Side-chain replacements in a minibinder against a sulfurtransferase

The target was a sulfurtransferase with this sequence: MNLELDQDGHLVDYTIWNPEVAQELAKSLDLELTDWHFEVLAAVRQFYQQFGHSPATRPLIKFLMKTVSPEINNAVLQQQFNTGLVARHLSRLAGIPKPANCL

The starting minibinder had this sequence: NNYPMSLSDRDDAEILIMTTAIVLRENPKDPDAPRMQREYDEFKRRIANARSRREVMRLYDAHMAKYQAWVRKLAERARARQ

Predicted complex (target, then binder):
Amino acid sequence: MNLELDQDGHLVDYTIWNPEVAQELAKSLDLELTDWHFEVLAAVRQFYQQFGHSPATRPLIKFLMKTVSPEINNAVLQQQFNTGLVARHLSRLAGIPKPANCL
Amino acid sequence: NNYPMSLSDRDDAEILIMTTAIVLRENPKDPDAPRMQREYDEFKRRIANARSRREVMRLYDAHMAKYQAWVRKLAERARARQ
Repeated sequence: MNLELDQDGHLVDYTIWNPEVAQELAKSLDLELTDWHFEVLAAVRQFYQQFGHSPATRPLIKFLMKTVSPEINNAVLQQQFNTGLVARHLSRLAGIPKPANCL
Repeated sequence: NNYPMSLSDRDDAEILIMTTAIVLRENPKDPDAPRMQREYDEFKRRIANARSRREVMRLYDAHMAKYQAWVRKLAERARARQ
């Protein structure tokens, strides 16, 4: 699969995102996405569509607790997405831009 | 009608408050940042004093529209710098 990514490794055109694109991006995290992961990523995309901006960590977690599951917190997301950079990598996997002021 | 997905319209307002604050912090030199700071401060004040669900929803909708217009302008300004 040949993906157009920006200089930070994020999808340039978020409208071409689909599950196959997400699985391709997940390879760099040694991660195979499950249905639960896709529920989370759908909510991340919903945030972007609603707010016009990729979420920072605090509003991201509150939004996911409300829209997906109240058990979600930073540690759960780090474990399930195999990353210490939750806001950055969830936005990348969701095919939306890198959040501002993140690594 | 089918309300129970969101437990509180105040939770929705809190997310919008947090997101606006972050965008203001990340764009302190934007020409519209002073206006948006004033809009944000007023939104917080009015939400805190709101006495009905209908008032909270009206305040939310009004601020969300201003917020979204600003974020669109930020994106336009970012593209213009390329």

All structures and binding outcomes here were predicted by computation, and none was backed by experiment.

1. The first variant changed Met18 to Glu in the binder's first helix, where the methionine lay against the target's Arg58, Pro59 and Lys62. Relative to the starting design, our initial baseline, the replacement made the predicted interaction weaker. Glu18 formed a salt bridge with Arg58 and still reached Pro59, but neither it nor the binder's Glu14 now rested against Lys62. In this setting, the new charge pair perhaps failed to repay the lost packing.

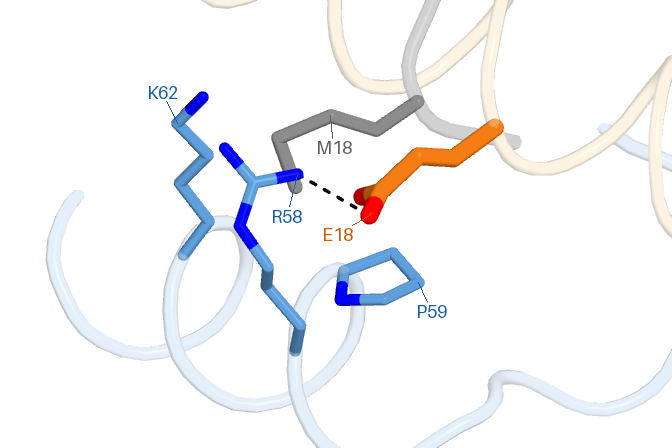
Met18 to Glu is shown beside target Arg58, Pro59 and Lys62, with the old side chain gray, the new one orange and the target's residues blue. In every panel, a dashed line is a polar contact in that particular model; a bond that most other predictions lack is treated as absent in the text.

2. Next came Asp11 to Tyr in the first helix, together with Met64 to Arg in the third. Asp11 had only grazed target Lys62, while Met64 leaned on target Phe51. In the model, the pair rendered the binder far less sticky toward the target. No reliable bound arrangement emerged. Putting a charge beside an aromatic ring may have cost a hydrophobic contact, but this variant could not separate the two replacements.

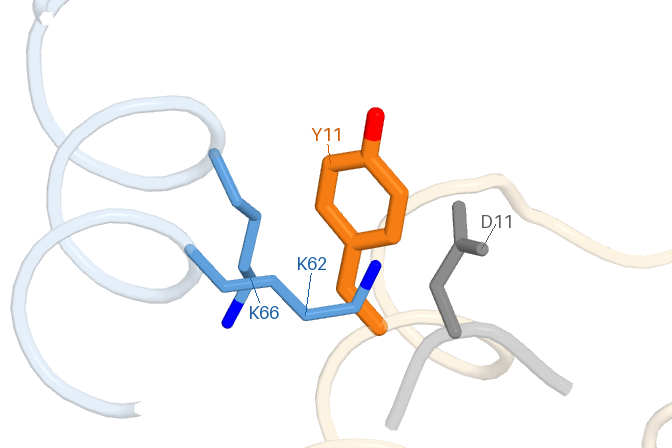
Asp11 to Tyr is shown with target Lys62 and Lys66.

3. Ile15 to Phe altered a first-helix residue nestled among the target's Phe51, Lys62 and Phe63. The replacement greatly reduced predicted affinity. The binder could not be placed with confidence, so there were no new contacts to inspect. A rigid aromatic ring was plausibly too large for the space that isoleucine had occupied.

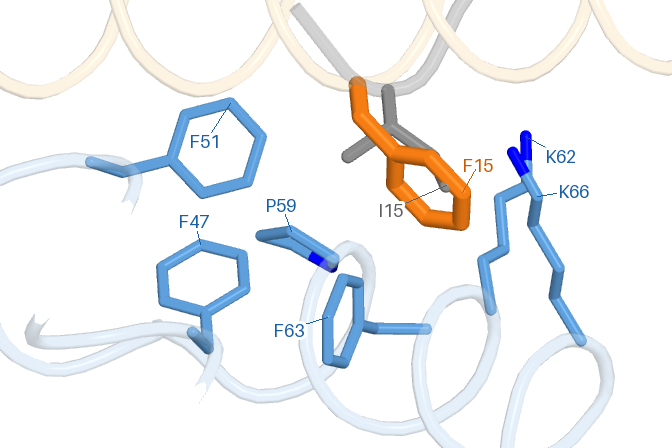
Ile15 to Phe appears among target Phe47, Phe51, Pro59, Lys62, Phe63 and Lys66.

4. Asp12 to Leu and Glu14 to Tyr together removed two acids from the first helix. Asp12 had formed a salt bridge with target Lys66, and Glu14 had both lain along target Lys62 and paired with its charge. This variant was flagged as probably looser than the baseline. Its modelled position was uncertain. Neither new side chain could form a salt bridge, which offered a likely reason, though each one's share was unknown.

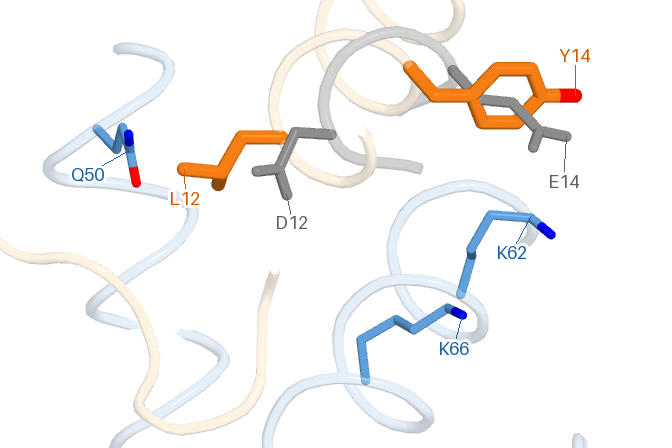
Asp12 to Leu and Glu14 to Tyr are drawn with target Gln50, Lys62 and Lys66.

5. Ile15 to Ala shortened the binder side chain that touched target Phe51, Lys62 and Phe63. Set against the baseline, still the starting design, its predicted binding was far inferior. The calculation gave no trustworthy complex. A lone methyl group probably left too much of the hydrophobic space by the two rings unfilled.

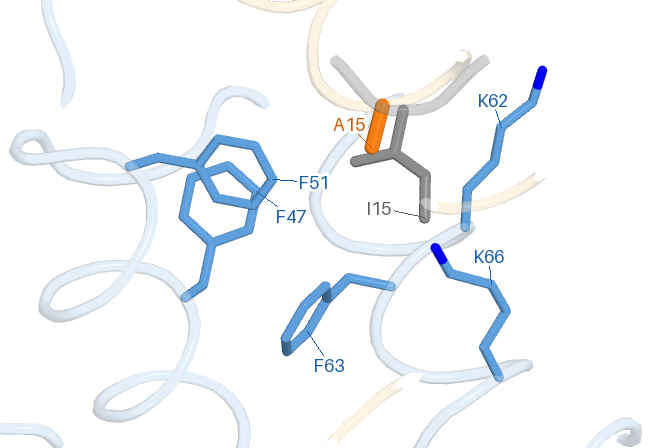
Ile15 to Ala is shown among target Phe47, Phe51, Lys62, Phe63 and Lys66.

6. Asp11 to Leu exchanged the first-helix acid that brushed target Lys62 for an aliphatic side chain. Relative to the baseline, it made the computed interaction much stronger, and this variant became the new baseline. Leu11 settled against target Lys66. In the third helix, Tyr67 and Val71 gained contact with target His53, although Tyr67 lost its hydrogen bond to the backbone of target Phe51. Lysine carries a long hydrocarbon stem beneath its charge, and leucine probably helped by covering it.

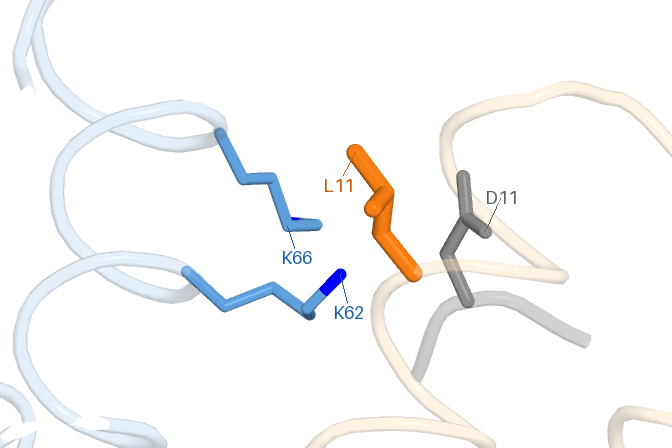
Asp11 to Leu is drawn beside target Lys62 and Lys66.

7. With Leu11 in place, Met18 to Phe put a ring where the binder's methionine met target Arg58, Pro59 and Lys62. In the model, it left the binder much less sticky. Phe18 touched the same residues. Elsewhere, target His53 traded its packing with binder Tyr67 and Val71 for binder Thr19, binder Glu26 met target Ala100, and Tyr67 regained its backbone hydrogen bond. These shifts did not clearly explain so large a loss.

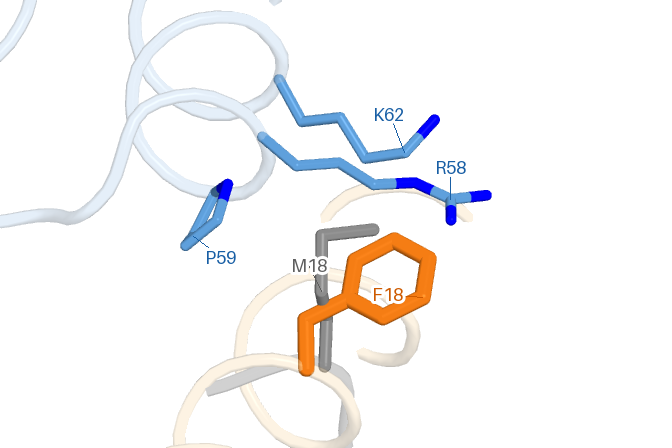
Met18 to Phe appears with target Arg58, Pro59 and Lys62.

8. Ala13 to Val was combined with Met18 to Glu, both in the first helix. Ala13 had no lasting contact with the target, whereas Met18 lay against its Arg58, Pro59 and Lys62. The two replacements enhanced predicted affinity and were carried forward. Val13 also stayed off the target, while Glu18 touched Arg58 and Lys62 and formed a salt bridge with the lysine. Binder Glu26 gained contact with target Ala100 and a hydrogen bond to target Asn101. Binder Tyr67 left target His53 and bonded again to the backbone of target Phe51, and binder Ile22 lost target Pro59. Since Glu18 alone had fared worse in the starting design, its value may have depended on Leu11 or Val13, or Val13 may have helped indirectly.

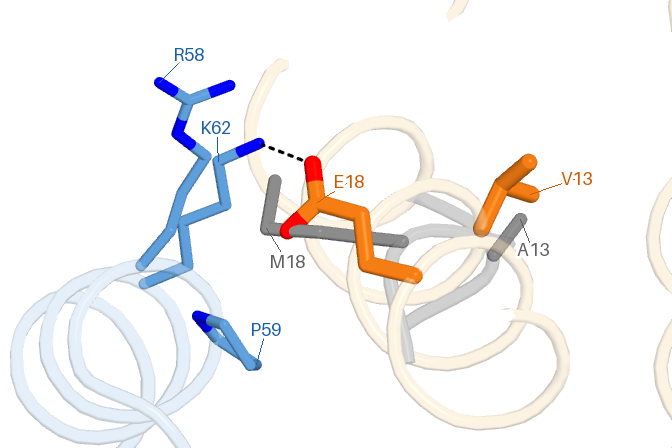
Met18 to Glu and Ala13 to Val are shown with target Arg58, Pro59 and Lys62.

9. Ile15 to Lys introduced a charge at a binder position that now touched target Phe51, Pro59, Lys62 and Phe63. The prediction flagged it as probably far looser than the baseline. No dependable binding geometry was found. Burying an amine among hydrophobic groups, close to the target's own positive Lys62, was presumably costly.

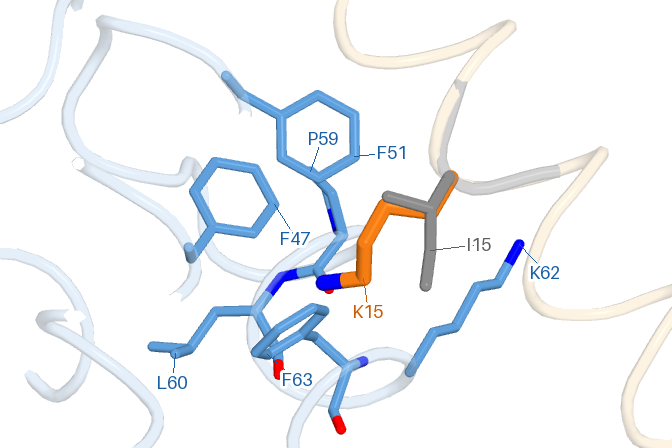
Ile15 to Lys, laid onto the earlier design's pose, is shown with target Phe47, Phe51, Pro59, Leu60, Lys62 and Phe63.

10. Met64 to Arg was then tried alone, replacing the third-helix methionine that rested on target Phe51. Compared with the baseline, its computed binding proved far inferior. Arg64 hydrogen-bonded to target Gln50 but no longer covered Phe51. Binder Leu11 also reached target Met65, and binder Tyr67 bonded to target His53. The added contacts apparently could not make up for hydrophobic cover on the ring, a loss that may also have contributed in variant 2.

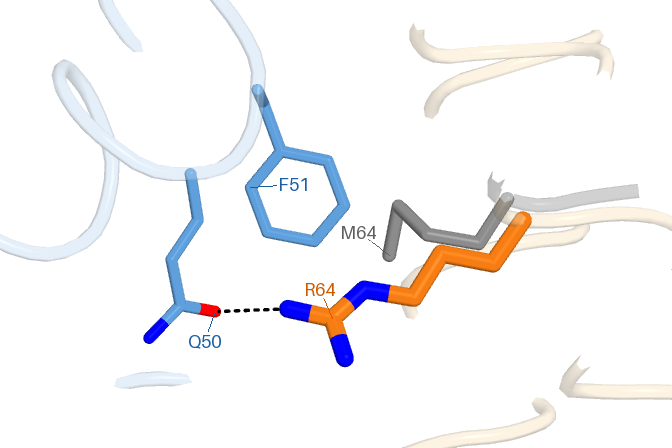
Met64 to Arg is drawn beside target Gln50 and Phe51.

11. Glu18 to Leu and Glu26 to Asn came together in the first helix. Glu18 had touched target Arg58 and paired with target Lys62, while Glu26 had touched target Ala100 and hydrogen-bonded to target Asn101. Relative to the baseline, the pair made the predicted interaction much weaker. The complex was too uncertain for its contacts to be read. Losing negative charge near a basic surface was a plausible cause, but neither replacement could be singled out.

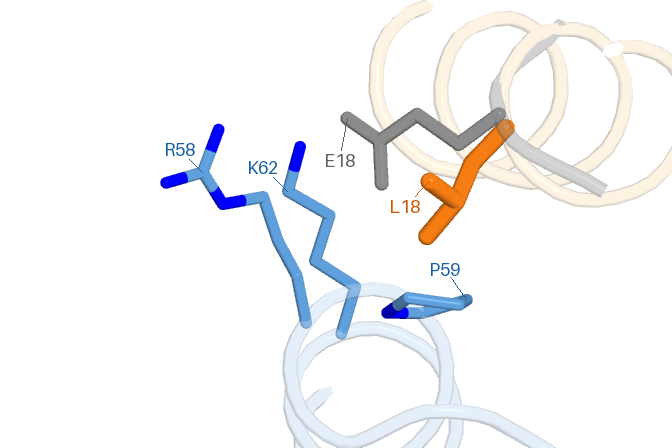
Glu18 to Leu, laid onto the earlier design's pose, appears with target Arg58, Pro59 and Lys62.

12. Ser8 to Gln lengthened a residue early in the first helix that only skimmed target Lys66. As modelled, it rendered the binder neither noticeably more nor less sticky, and serine was retained. Gln8 made the same glancing contact, suggesting that the extra reach found little to engage at this edge of the interface.

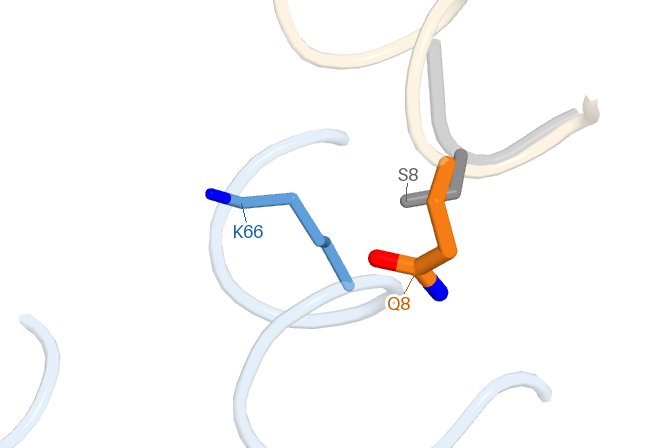
Ser8 to Gln is shown near target Lys66.

13. Ile15 to Val removed one carbon from the binder side chain lying among target Phe51, Pro59, Lys62 and Phe63. The replacement enhanced predicted affinity and entered the baseline. Val15 kept all those partners. Binder Ser8 now lay against target Lys66 and hydrogen-bonded to it, and binder Leu11 reached target Met65, while binder Asp12 lost its packing with Lys66. A slightly smaller branched residue may have let the helix seat more closely while still filling space that alanine could not.

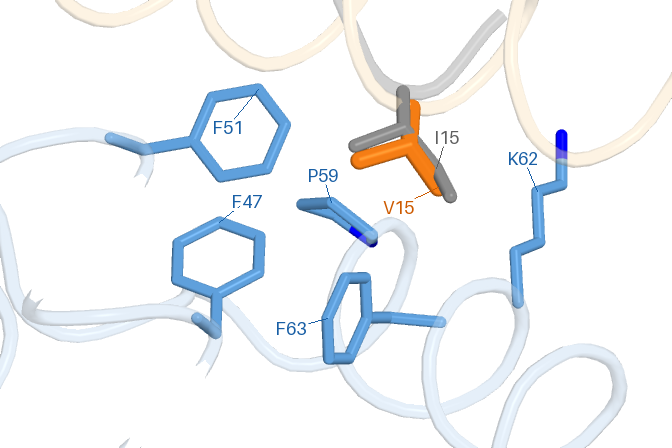
Ile15 to Val is drawn among target Phe47, Phe51, Pro59, Lys62 and Phe63.

14. Glu76 to Ala removed a third-helix charge that had no persistent partner on the target. Its predicted binding was flagged as probably indistinguishable from the baseline's, and the replacement was not kept. Ala76 likewise stayed clear of the target. Both residues suit a helix, so there was presumably little to gain or lose.

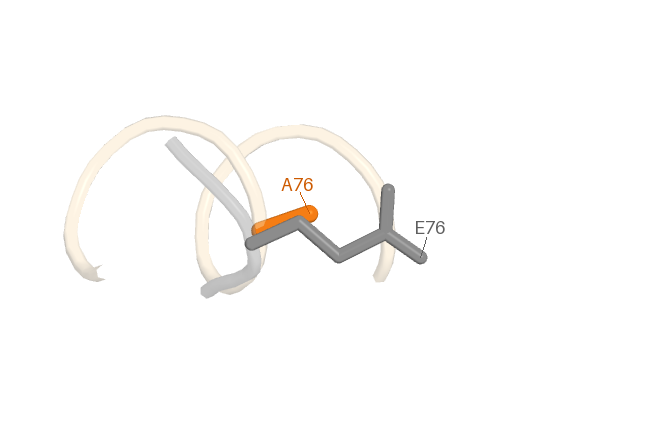
Glu76 to Ala is shown with no target residue close enough to be drawn.

15. Glu14 to Asp shortened the first-helix acid that lay along target Lys62 and formed a salt bridge with it. Set against the baseline, its modelled binding was about the same, and glutamate stayed. Asp14 preserved both interactions, probably because the flexible lysine could accommodate either length.

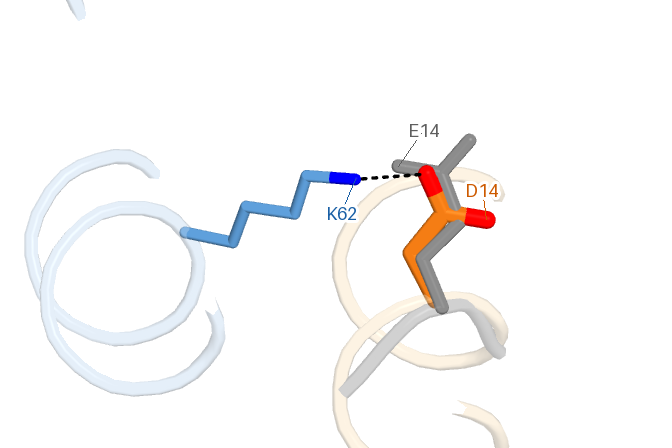
Glu14 to Asp appears beside target Lys62.

16. Leu11 to Val put a smaller aliphatic residue where the binder's leucine spanned target Lys62, Met65 and Lys66. Relative to the baseline, it made the predicted interaction weaker. Val11 touched both lysines but missed Met65. Binder Ser8 and Glu14 lost their packing against Lys66 and Lys62 respectively, although binder Asp12 gained some against Lys66. Valine's shorter reach, and perhaps its poorer fit to a helix, could account for the decline.

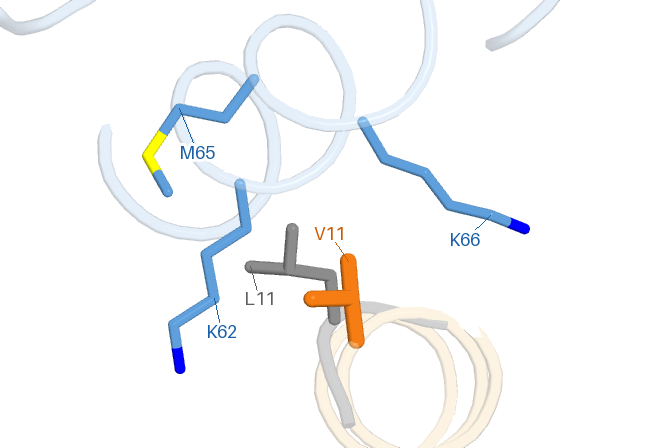
Leu11 to Val is shown with target Lys62, Met65 and Lys66.

17. Leu11 to Asp restored the starting residue at the binder position that covered target Lys62, Met65 and Lys66. In the model, it rendered the binder far less sticky than the baseline. Asp11 held no stable contact with the target. Packing around the lysines shifted as it had with valine, and binder Val15 also lost target Phe63. Despite the positive charges nearby, this position appeared to need hydrophobic reach more than a short acid.

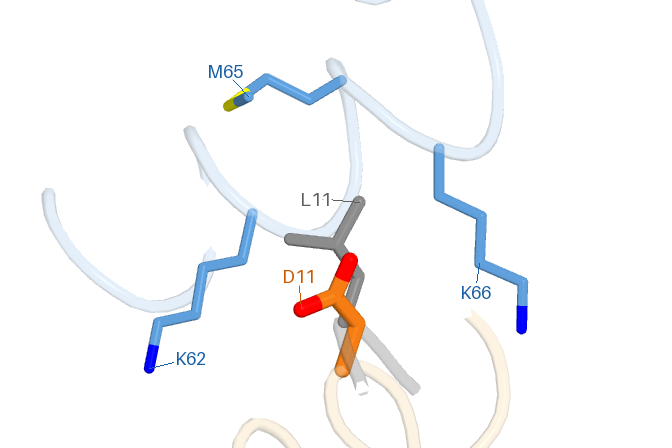
Leu11 to Asp is drawn with target Lys62, Met65 and Lys66.

The best design overall was variant 13, which carried Asp11 to Leu, Ala13 to Val, Ile15 to Val and Met18 to Glu. It was predicted to bind far better than the start, and its interface was modelled with confidence.

Its sequence was: NNYPMSLSDRLDVEVLIETTAIVLRENPKDPDAPRMQREYDEFKRRIANARSRREVMRLYDAHMAKYQAWVRKLAERARARQ

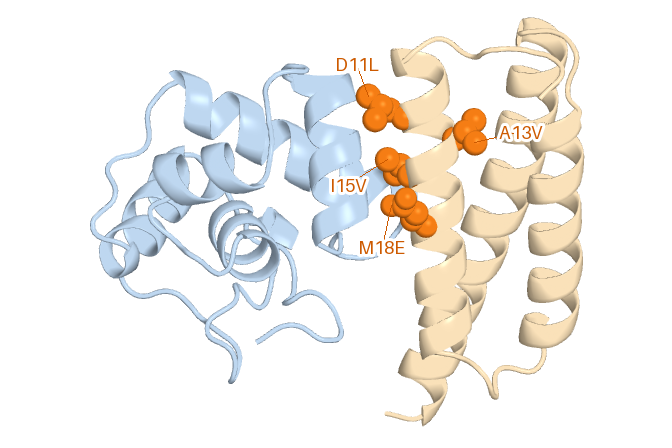
The whole final complex is shown with the target pale blue, the binder pale orange and the side chains that differ from the start as orange spheres.

Taken together, the predictions favored a first helix that presented aliphatic side chains flanked by acids. Binder position 15, facing target Phe51, Pro59, Lys62 and Phe63, did best with valine and accepted isoleucine. Position 11 did best with leucine, which reached across target Lys62, Met65 and Lys66. Around them, binder Asp12 paired with target Lys66, and Glu14 and Glu18 paired with target Lys62. Either acid served at position 14, while Glu18 was favored only in the company of Leu11 and Val13. Farther along, binder Thr19, Ile22, Val23 and Glu26 met target Phe51, Pro59, His53 and Ala100 respectively, though none was varied alone.

On the third helix, the predictions favored keeping hydrophobic Met64 against target Phe51. Binder Tyr67 and Gln68 hydrogen-bonded to the target backbone at Phe51 and Gln50, and Val71 covered target Gly52 and His53, but alternatives there went untested. The replacements at binder positions 8 and 76 made little difference. The models argued against a tiny, aromatic or positively charged residue at 15, a shorter or acidic one at 11, phenylalanine at 18, arginine at 64, and stripping pairs of acids from the first helix's binding face.